# Fitting a nanobody to a ParE-like toxin

How do you cover a greasy patch without stranding the charges around it? This site on a bacterial ParE-like toxin domain-containing protein mixes valine, isoleucine, leucine and phenylalanine with arginine and glutamate, which need water or a polar partner.

Target sequence: MTSRTTERFRSAYANLPDQVRRRVREAYRRFRDNPRHPSLQFRQVHTARPIYSARVGLGYRALAVIEGELIIWFWIGTHAEYDRLLRSL

Starting nanobody: EVQLVESGGGLVQPGGSLTLSCAASGFTDEIFLMAWYRQAPGKKRELVAGIGLLGSTKYMDSVKGRFTISRDNAKNSVYLQMNSLRAEDTAVYYCAAWSPDNIPSDYWGQGTLVTVSS

Structure prediction before any mutation:
């Protein structure tokens, strides 16, 4: 699986608190080893589009789109922001 | 400014063919999904075909085998080759594009009319 990030994701990541950035790096390592790691709860969250959610910890979640072997991480934020975003999807 | 511009619509006889084109401009990131929708008078708009960044495709059942969607990523363009056209294919056809940076909204073109009539 080839992993990429968008500029929006990279900007959001850079603005995260240090503790959260560490948890993001840990979550990504777990994802690389096993995308089905239980702590990630990696699952599709949109019925028509291949949008996936992963749990990062500390009340944060990340979103990606998948096509074949390509995964593009495009969003990261708090659980509250995530809930609001999902209702608008 | 983001724009989607469709072309290629027109009048064609049953059994005929048309190629629809849509050029997208103004996007800052790659367009993940491009699609064609259609809407006949008095009916709901429906997805005809979609295509992903790597070329994976999806078609509505009634057009499978007759229509082919393709895209040219260098030009940010999507095409719909329509063969064996039938009267029920008559509709305004809309190009749509979706980038994950634009959630929740799609971008839409203005539409191009396809009429299949004797």
């Amino acid at each position: 699986m080839t992993s990429r990030t968008t500029e929006r994701f990279r900007s959001a990541y850079a603005n995260l608190p240090d503790q959260v950035r560490r948890r993001v790096r840990e979550a990504y390592r777990r994802f690389r080893d096993n995308p089905r790691h239980p702590s990630l709860q990696f699952r599709q969250v949109h019925t028509a589009r291949p949008i996936y959610s992963a749990r990062v910890g500390l009340g944060y979640r990340a979103l990606a789109v998948i096509e074949g072997e390509l995964i593009i991480w495009f969003w990261i934020g708090t659980h509250a922001e995530y809930d609001r975003l999902l209702r608008s999807l | 400014e983001v724009q989607l511009v469709e072309s290629g619509g027109g009048l064609v006889q049953p059994g005929g063919s048309l190629t629809l084109s849509c050029a997208a401009s103004g996007f800052t990131d790659e367009i993940f999904l491009m699609a064609w929708y259609r809407q006949a008078p008095g009916k709901k708009r429906e997805l005809v075909a979609g295509i992903g960044l790597l070329g994976s495709t999806k078609y509505m059942d009634s057009v499978k085998g007759r229509f082919t969607i393709s895209r040219d990523n260098a030009k940010n363009s999507v095409y719909l080759q329509m063969n064996s056209l039938r009267a029920e294919d008559t509709a305004v056809y809309y190009c749509a594009a979706w980038s994950p940076d634009n959630i929740p909204s799609d971008y839409w073109g203005q539409g191009t009319l396809v009429t299949v009539s004797s």

All structures and binding changes here are computed predictions, unconfirmed by measurement. Each mutant is made from, and compared with, the best design so far: the incumbent. Numbering is sequential along each chain, and residues belong to the nanobody unless marked as the target's.

## F to K at position 32, I to Q at position 103

Problem: In the binding loop CDR1, F32 touches target P50, V65, E67 and I72. In CDR3, I103 meets target F74, L85 and L89. Do these mutations improve or worsen binding?

Solution: They worsen predicted binding, so the incumbent stays. No reliable pose emerges. Polar side chains probably suit these largely greasy patches poorly, though the two effects cannot be separated.

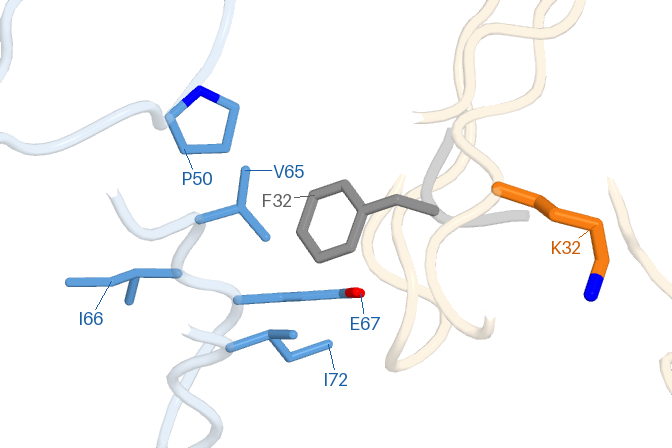
F to K at position 32, overlaid on the earlier pose near target P50, V65, E67 and I72, with the old side chain gray, the new orange and the target blue. The close-ups each come from a single predicted structure, whose polar contacts are dashed; the text follows the consensus of the predictions, so the two can differ.

## D to E at position 106

Problem: D106 in CDR3 forms a salt bridge with target R49. With glutamate, does the binder hold on any differently?

Solution: Not really, by prediction, and D106 stays. E106 rests against target R49 without the bridge, suggesting that this exact pairing is dispensable.

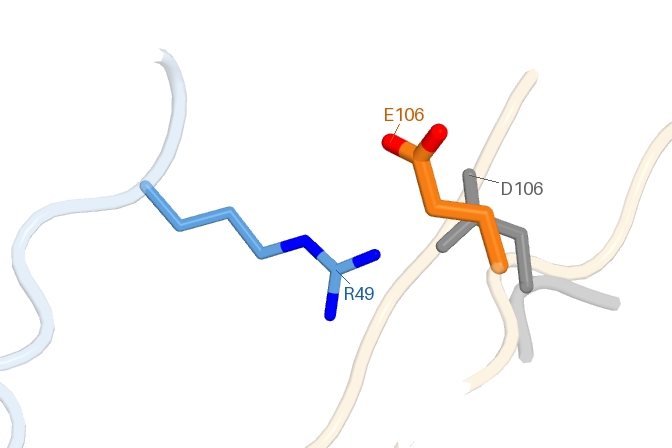
D to E at position 106, beside target R49.

## P to M at position 104

Problem: P104 in CDR3 lies against target S88. Does methionine do anything to binding at all?

Solution: It is predicted to be neutral, so proline remains. M104 keeps that contact, one nonpolar side chain apparently standing in for another.

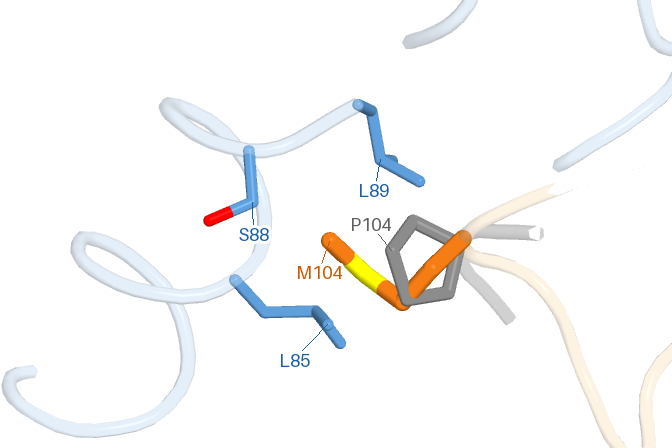
P to M at position 104, with target L85, S88 and L89.

## S to H at position 56

Problem: S56 in CDR2 hydrogen-bonds to target E67 through both backbone and side chain. Imagine histidine here. How would affinity compare?

Solution: Predicted affinity is comparable, and serine stays. H56 loses the side-chain bond but keeps the backbone bond and packing, which may matter more.

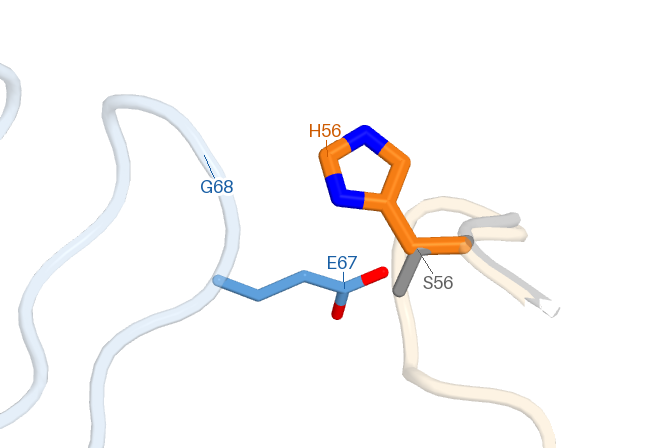
S to H at position 56, near target E67 and G68.

## G to A at position 55

Problem: G55 in CDR2 also makes a backbone hydrogen bond to target E67. Does alanine improve or worsen binding?

Solution: Neither, in the model, so glycine remains. The bond survives, and there seems to be room for a methyl group.

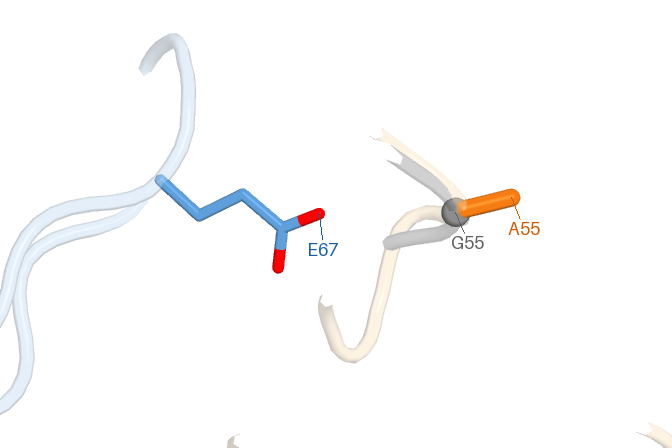
G to A at position 55, beside target E67.

## I to F at position 103

Problem: I103 sits against target F74, L85 and L89. If we swap in phenylalanine, does the hold change?

Solution: The computed hold is about the same, and isoleucine stays. F103 adds contact with target I51 and a backbone bond to target R8, while P104 loses target S88. Gains and losses may cancel.

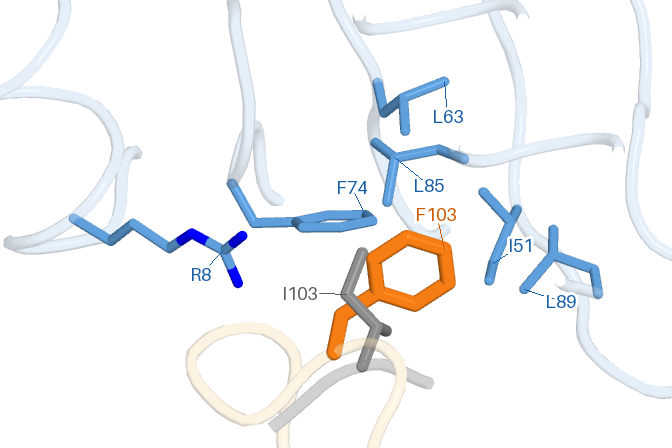
I to F at position 103, among target R8, I51, F74, L85 and L89.

## G to I at position 52, L to H at position 54

Problem: In CDR2, G52 grazes target E67, while L54 bonds to it through the backbone and leans on target E67 and L70. Does this pair affect binding?

Solution: Yes, predicted binding weakens greatly, and both are dropped. There is no dependable pose. Branched isoleucine might strain the loop, or histidine might cover target L70 poorly.

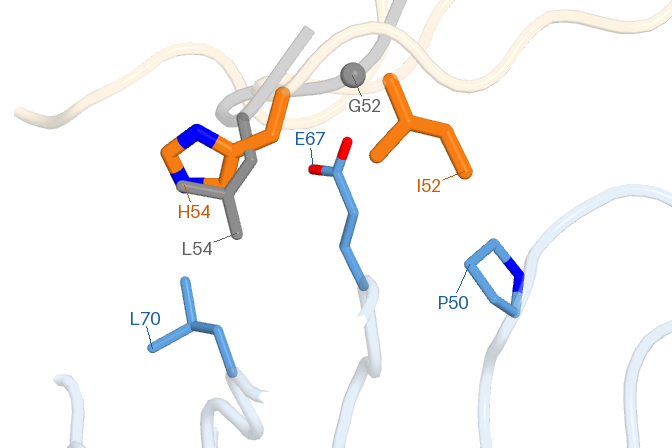
G to I at position 52 and L to H at position 54, with target P50, E67 and L70.

## F to M at position 32

Problem: F32 contacts target P50, V65, E67 and I72. Imagine a mutant differing only by methionine here. How would affinity compare?

Solution: Predicted affinity is lower, so F32 stays. The pose is uncertain, but greasiness alone seems insufficient, and the flat, rigid ring may matter.

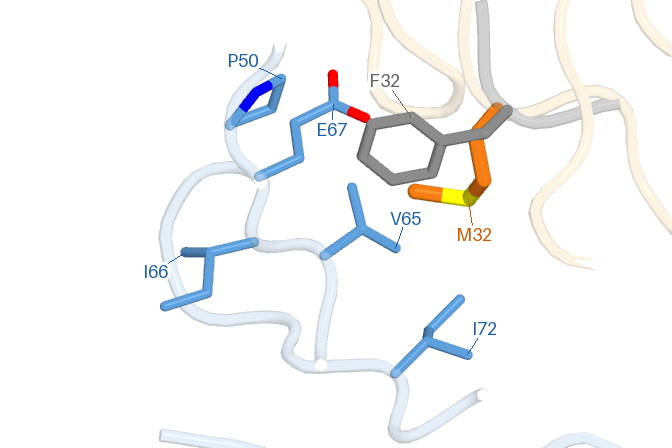
F to M at position 32, near target P50, V65, E67 and I72.

## L to D at position 53

Problem: L53 in CDR2 makes a backbone hydrogen bond to target E67. Does aspartate improve or worsen binding?

Solution: It worsens predicted binding sharply and is discarded. No trustworthy pose results, but repulsion between aspartate and target E67 is a plausible cause.

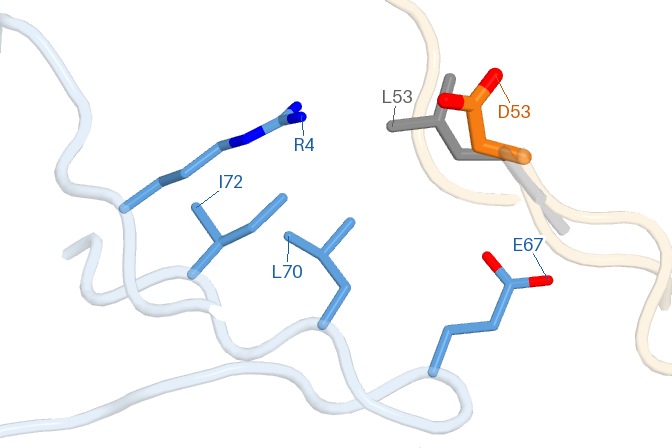
L to D at position 53, with target R4, E67, L70 and I72.

## L to G at position 33, I to L at position 103

Problem: L33 in CDR1 touches target R49, and I103 touches target F74, L85 and L89. With both swapped, does the binder hold on differently?

Solution: Yes, it is predicted to hold better and becomes the incumbent. G33 has no lasting contact, L103 keeps target F74 and L89, and W98 loses target I51. These losses do not explain the gain, and neither mutation can claim it alone.

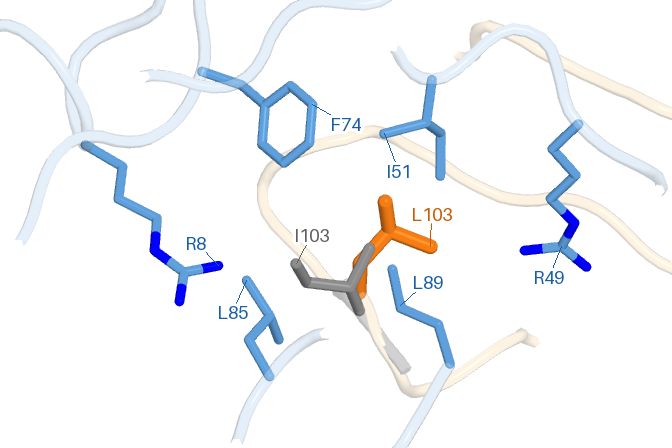
I to L at position 103, among target I51, F74, L85 and L89.

## W to R at position 98

Problem: W98 in CDR3 now rests on target R49, P50 and V65. Does arginine do anything to binding?

Solution: Yes, it severely weakens predicted binding, and tryptophan stays. Without a reliable pose, the likely explanation is a lost aromatic surface and a positive charge near target R49.

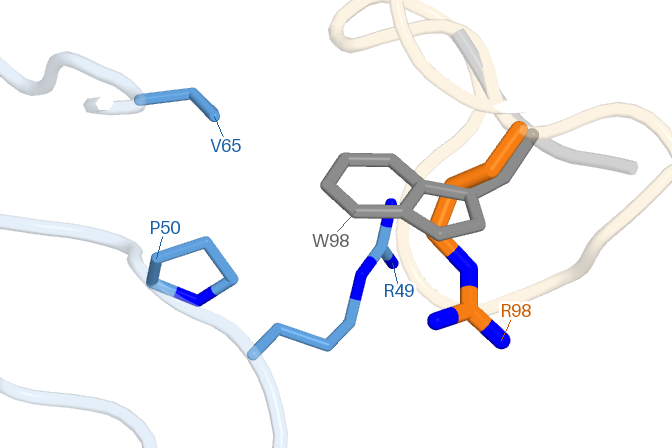
W to R at position 98, beside target R49, P50 and V65.

## K to F at position 58, D to L at position 101

Problem: K58 in CDR2 hydrogen-bonds to the backbone of target A48, and D101 in CDR3 bonds to target T6 and R8. How would this double mutant's affinity compare?

Solution: Expected affinity is far lower, so neither is kept. No convincing pose appears. Both new side chains lack hydrogen-bonding groups, and either could be responsible.

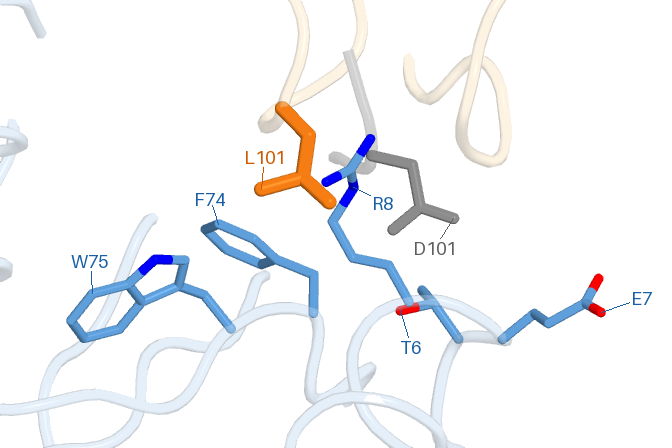
D to L at position 101, near target T6, E7 and R8.

## D to E at position 29

Problem: D29 in CDR1 has no persistent contact with the target. Does glutamate improve or worsen binding?

Solution: It improves predicted binding, and E29 joins the incumbent. It makes no stable contact either, so the interface offers no clear explanation.

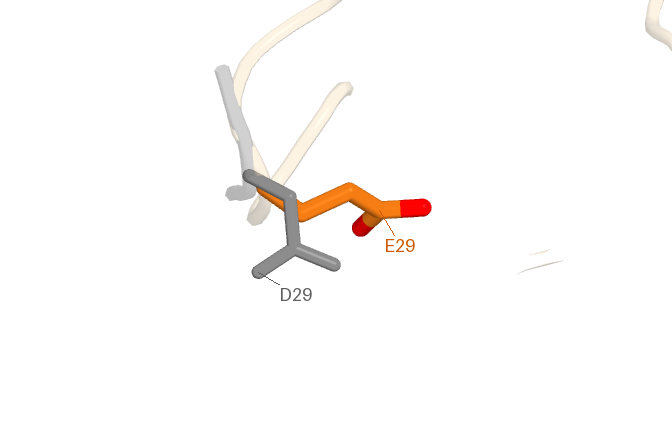
D to E at position 29, with no target residue close enough to draw.

## P to T at position 104

Problem: P104 now nestles against target L85, S88 and L89. With threonine, does the hold change?

Solution: Yes, the modelled hold is much weaker, and proline stays. T104 only brushes target L85 and S88, while contacts shift at E29, F32, K58 and W98. Lost nonpolar packing on the target helix probably contributes.

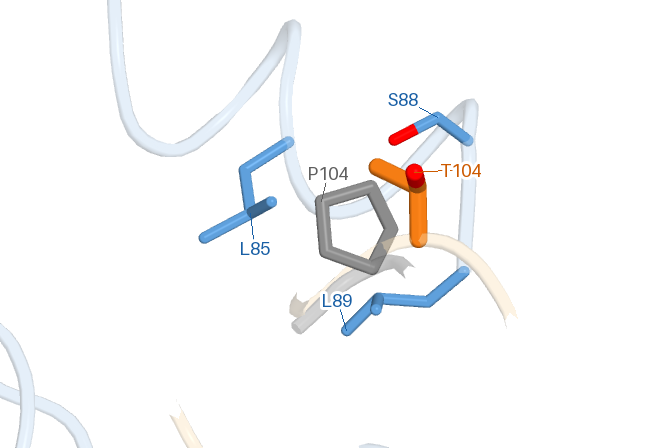
P to T at position 104, with target L85, S88 and L89.

## G to S at position 52, D to I at position 101

Problem: G52 skims target E67, and D101 hydrogen-bonds to target T6 and the backbone of target R8. Do these mutations affect binding?

Solution: Yes, predicted binding falls steeply, and the incumbent stands. S52 gains a hydrogen bond to target E67, but G55 and S56 lose theirs. I101 merely touches target R8. Either disrupted network could account for the fall.

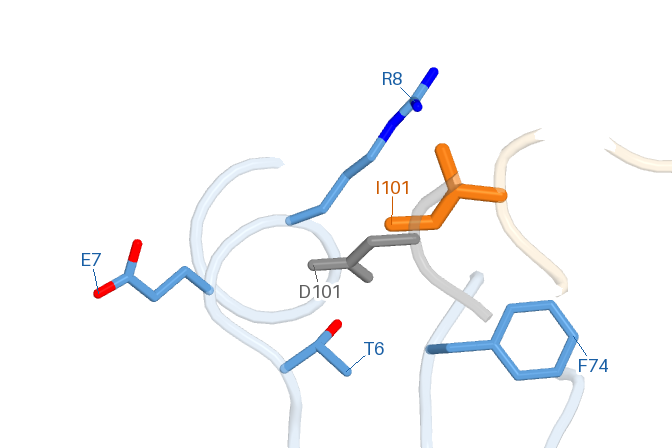
D to I at position 101, near target T6, R8 and F74.

## D to H at position 101

Problem: Imagine changing only D101, with its bonds to target T6 and R8, to histidine. How would affinity compare?

Solution: Computed affinity is lower, so aspartate remains. H101 touches target T6 but makes neither bond, suggesting that those bonds matter, as both double mutants at this position also hint.

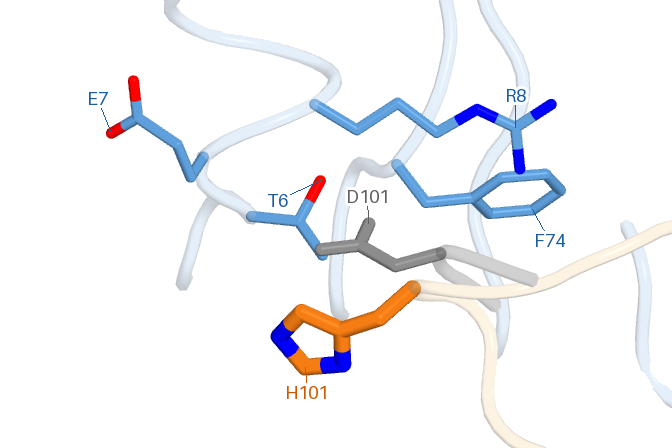
D to H at position 101, beside target T6, R8 and F74.

## P to R at position 104

Problem: P104 covers target L85, S88 and L89. Does arginine improve or worsen binding?

Solution: It worsens predicted binding greatly and is dropped. R104 keeps only target S88, and other contacts rearrange. Since methionine is tolerated in the starting design and threonine fails here, nonpolar character may matter more than proline's ring.

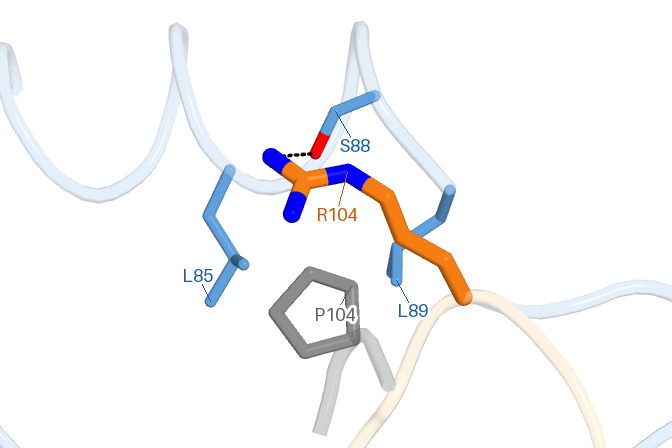
P to R at position 104, with target L85, S88 and L89.

## P to L at position 100

Problem: P100 in CDR3 touches target V65 and F74 and makes a backbone bond to target R8. With leucine, does the binder hold on differently?

Solution: Yes, it is predicted to lose hold, so proline stays. L100 adds target T6 and I72, but F32 and W98 lose target P50, and K58 switches from target A48 to T47. The larger residue may nudge the binder out of position.

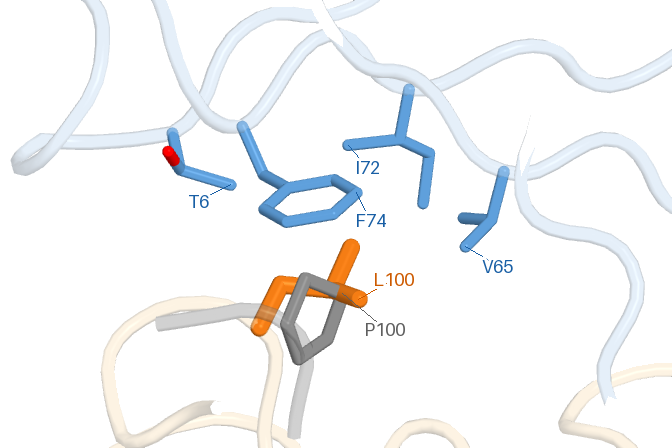
P to L at position 100, among target T6, V65, I72 and F74.

## G to L at position 52

Problem: G52 hardly reaches target E67. Does leucine do anything to binding?

Solution: Yes, it strengthens predicted binding and is kept. L52 settles against target P50 and E67, perhaps filling a gap, while F32 gives up target P50. Isoleucine and serine here each come with a second mutation, so their own effects remain unknown.

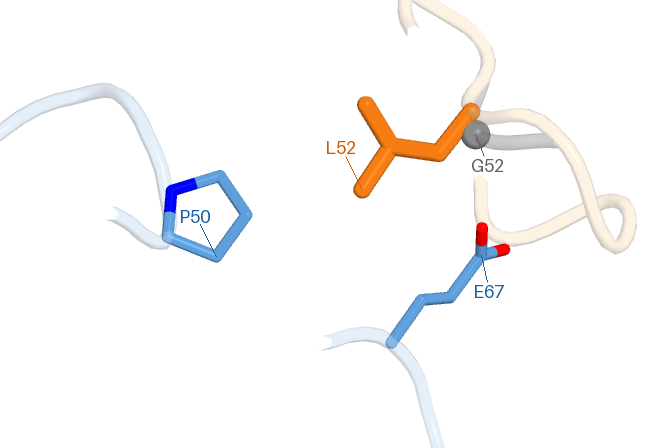
G to L at position 52, beside target P50 and E67.

## What this target wants

The best design carries D to E at position 29, L to G at position 33, G to L at position 52 and I to L at position 103. It is predicted to bind far better than the start, with a confidently modelled interface.

Final sequence: EVQLVESGGGLVQPGGSLTLSCAASGFTEEIFGMAWYRQAPGKKRELVAGILLLGSTKYMDSVKGRFTISRDNAKNSVYLQMNSLRAEDTAVYYCAAWSPDNLPSDYWGQGTLVTVSS

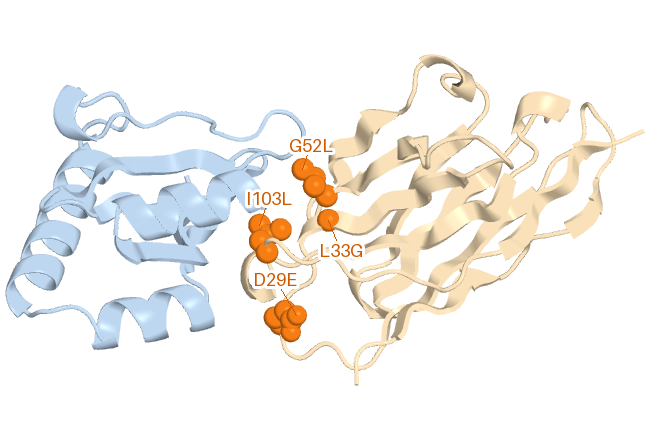
The final complex, with the target pale blue, the binder pale orange and the changed side chains as orange spheres.

The predictions favor a nonpolar core: aromatic F32 and W98 around target V65, compact P100 and greasy L103 on target F74, leucine at 52 against target P50, and a nonpolar residue at 104 facing target L85 and L89.

Around that core, they favor backbone hydrogen bonds from positions 53 to 56 to target E67, and aspartate at 101 for target T6 and R8. E30 and D106 pair with target R4 and R49 respectively, though the former is untested and the latter tolerates glutamate.

They disfavor like charges beside target E67 or R49, polar replacements in the core, and giving up the hydrogen bonds of D101. Extra contacts alone do not promise better predicted binding.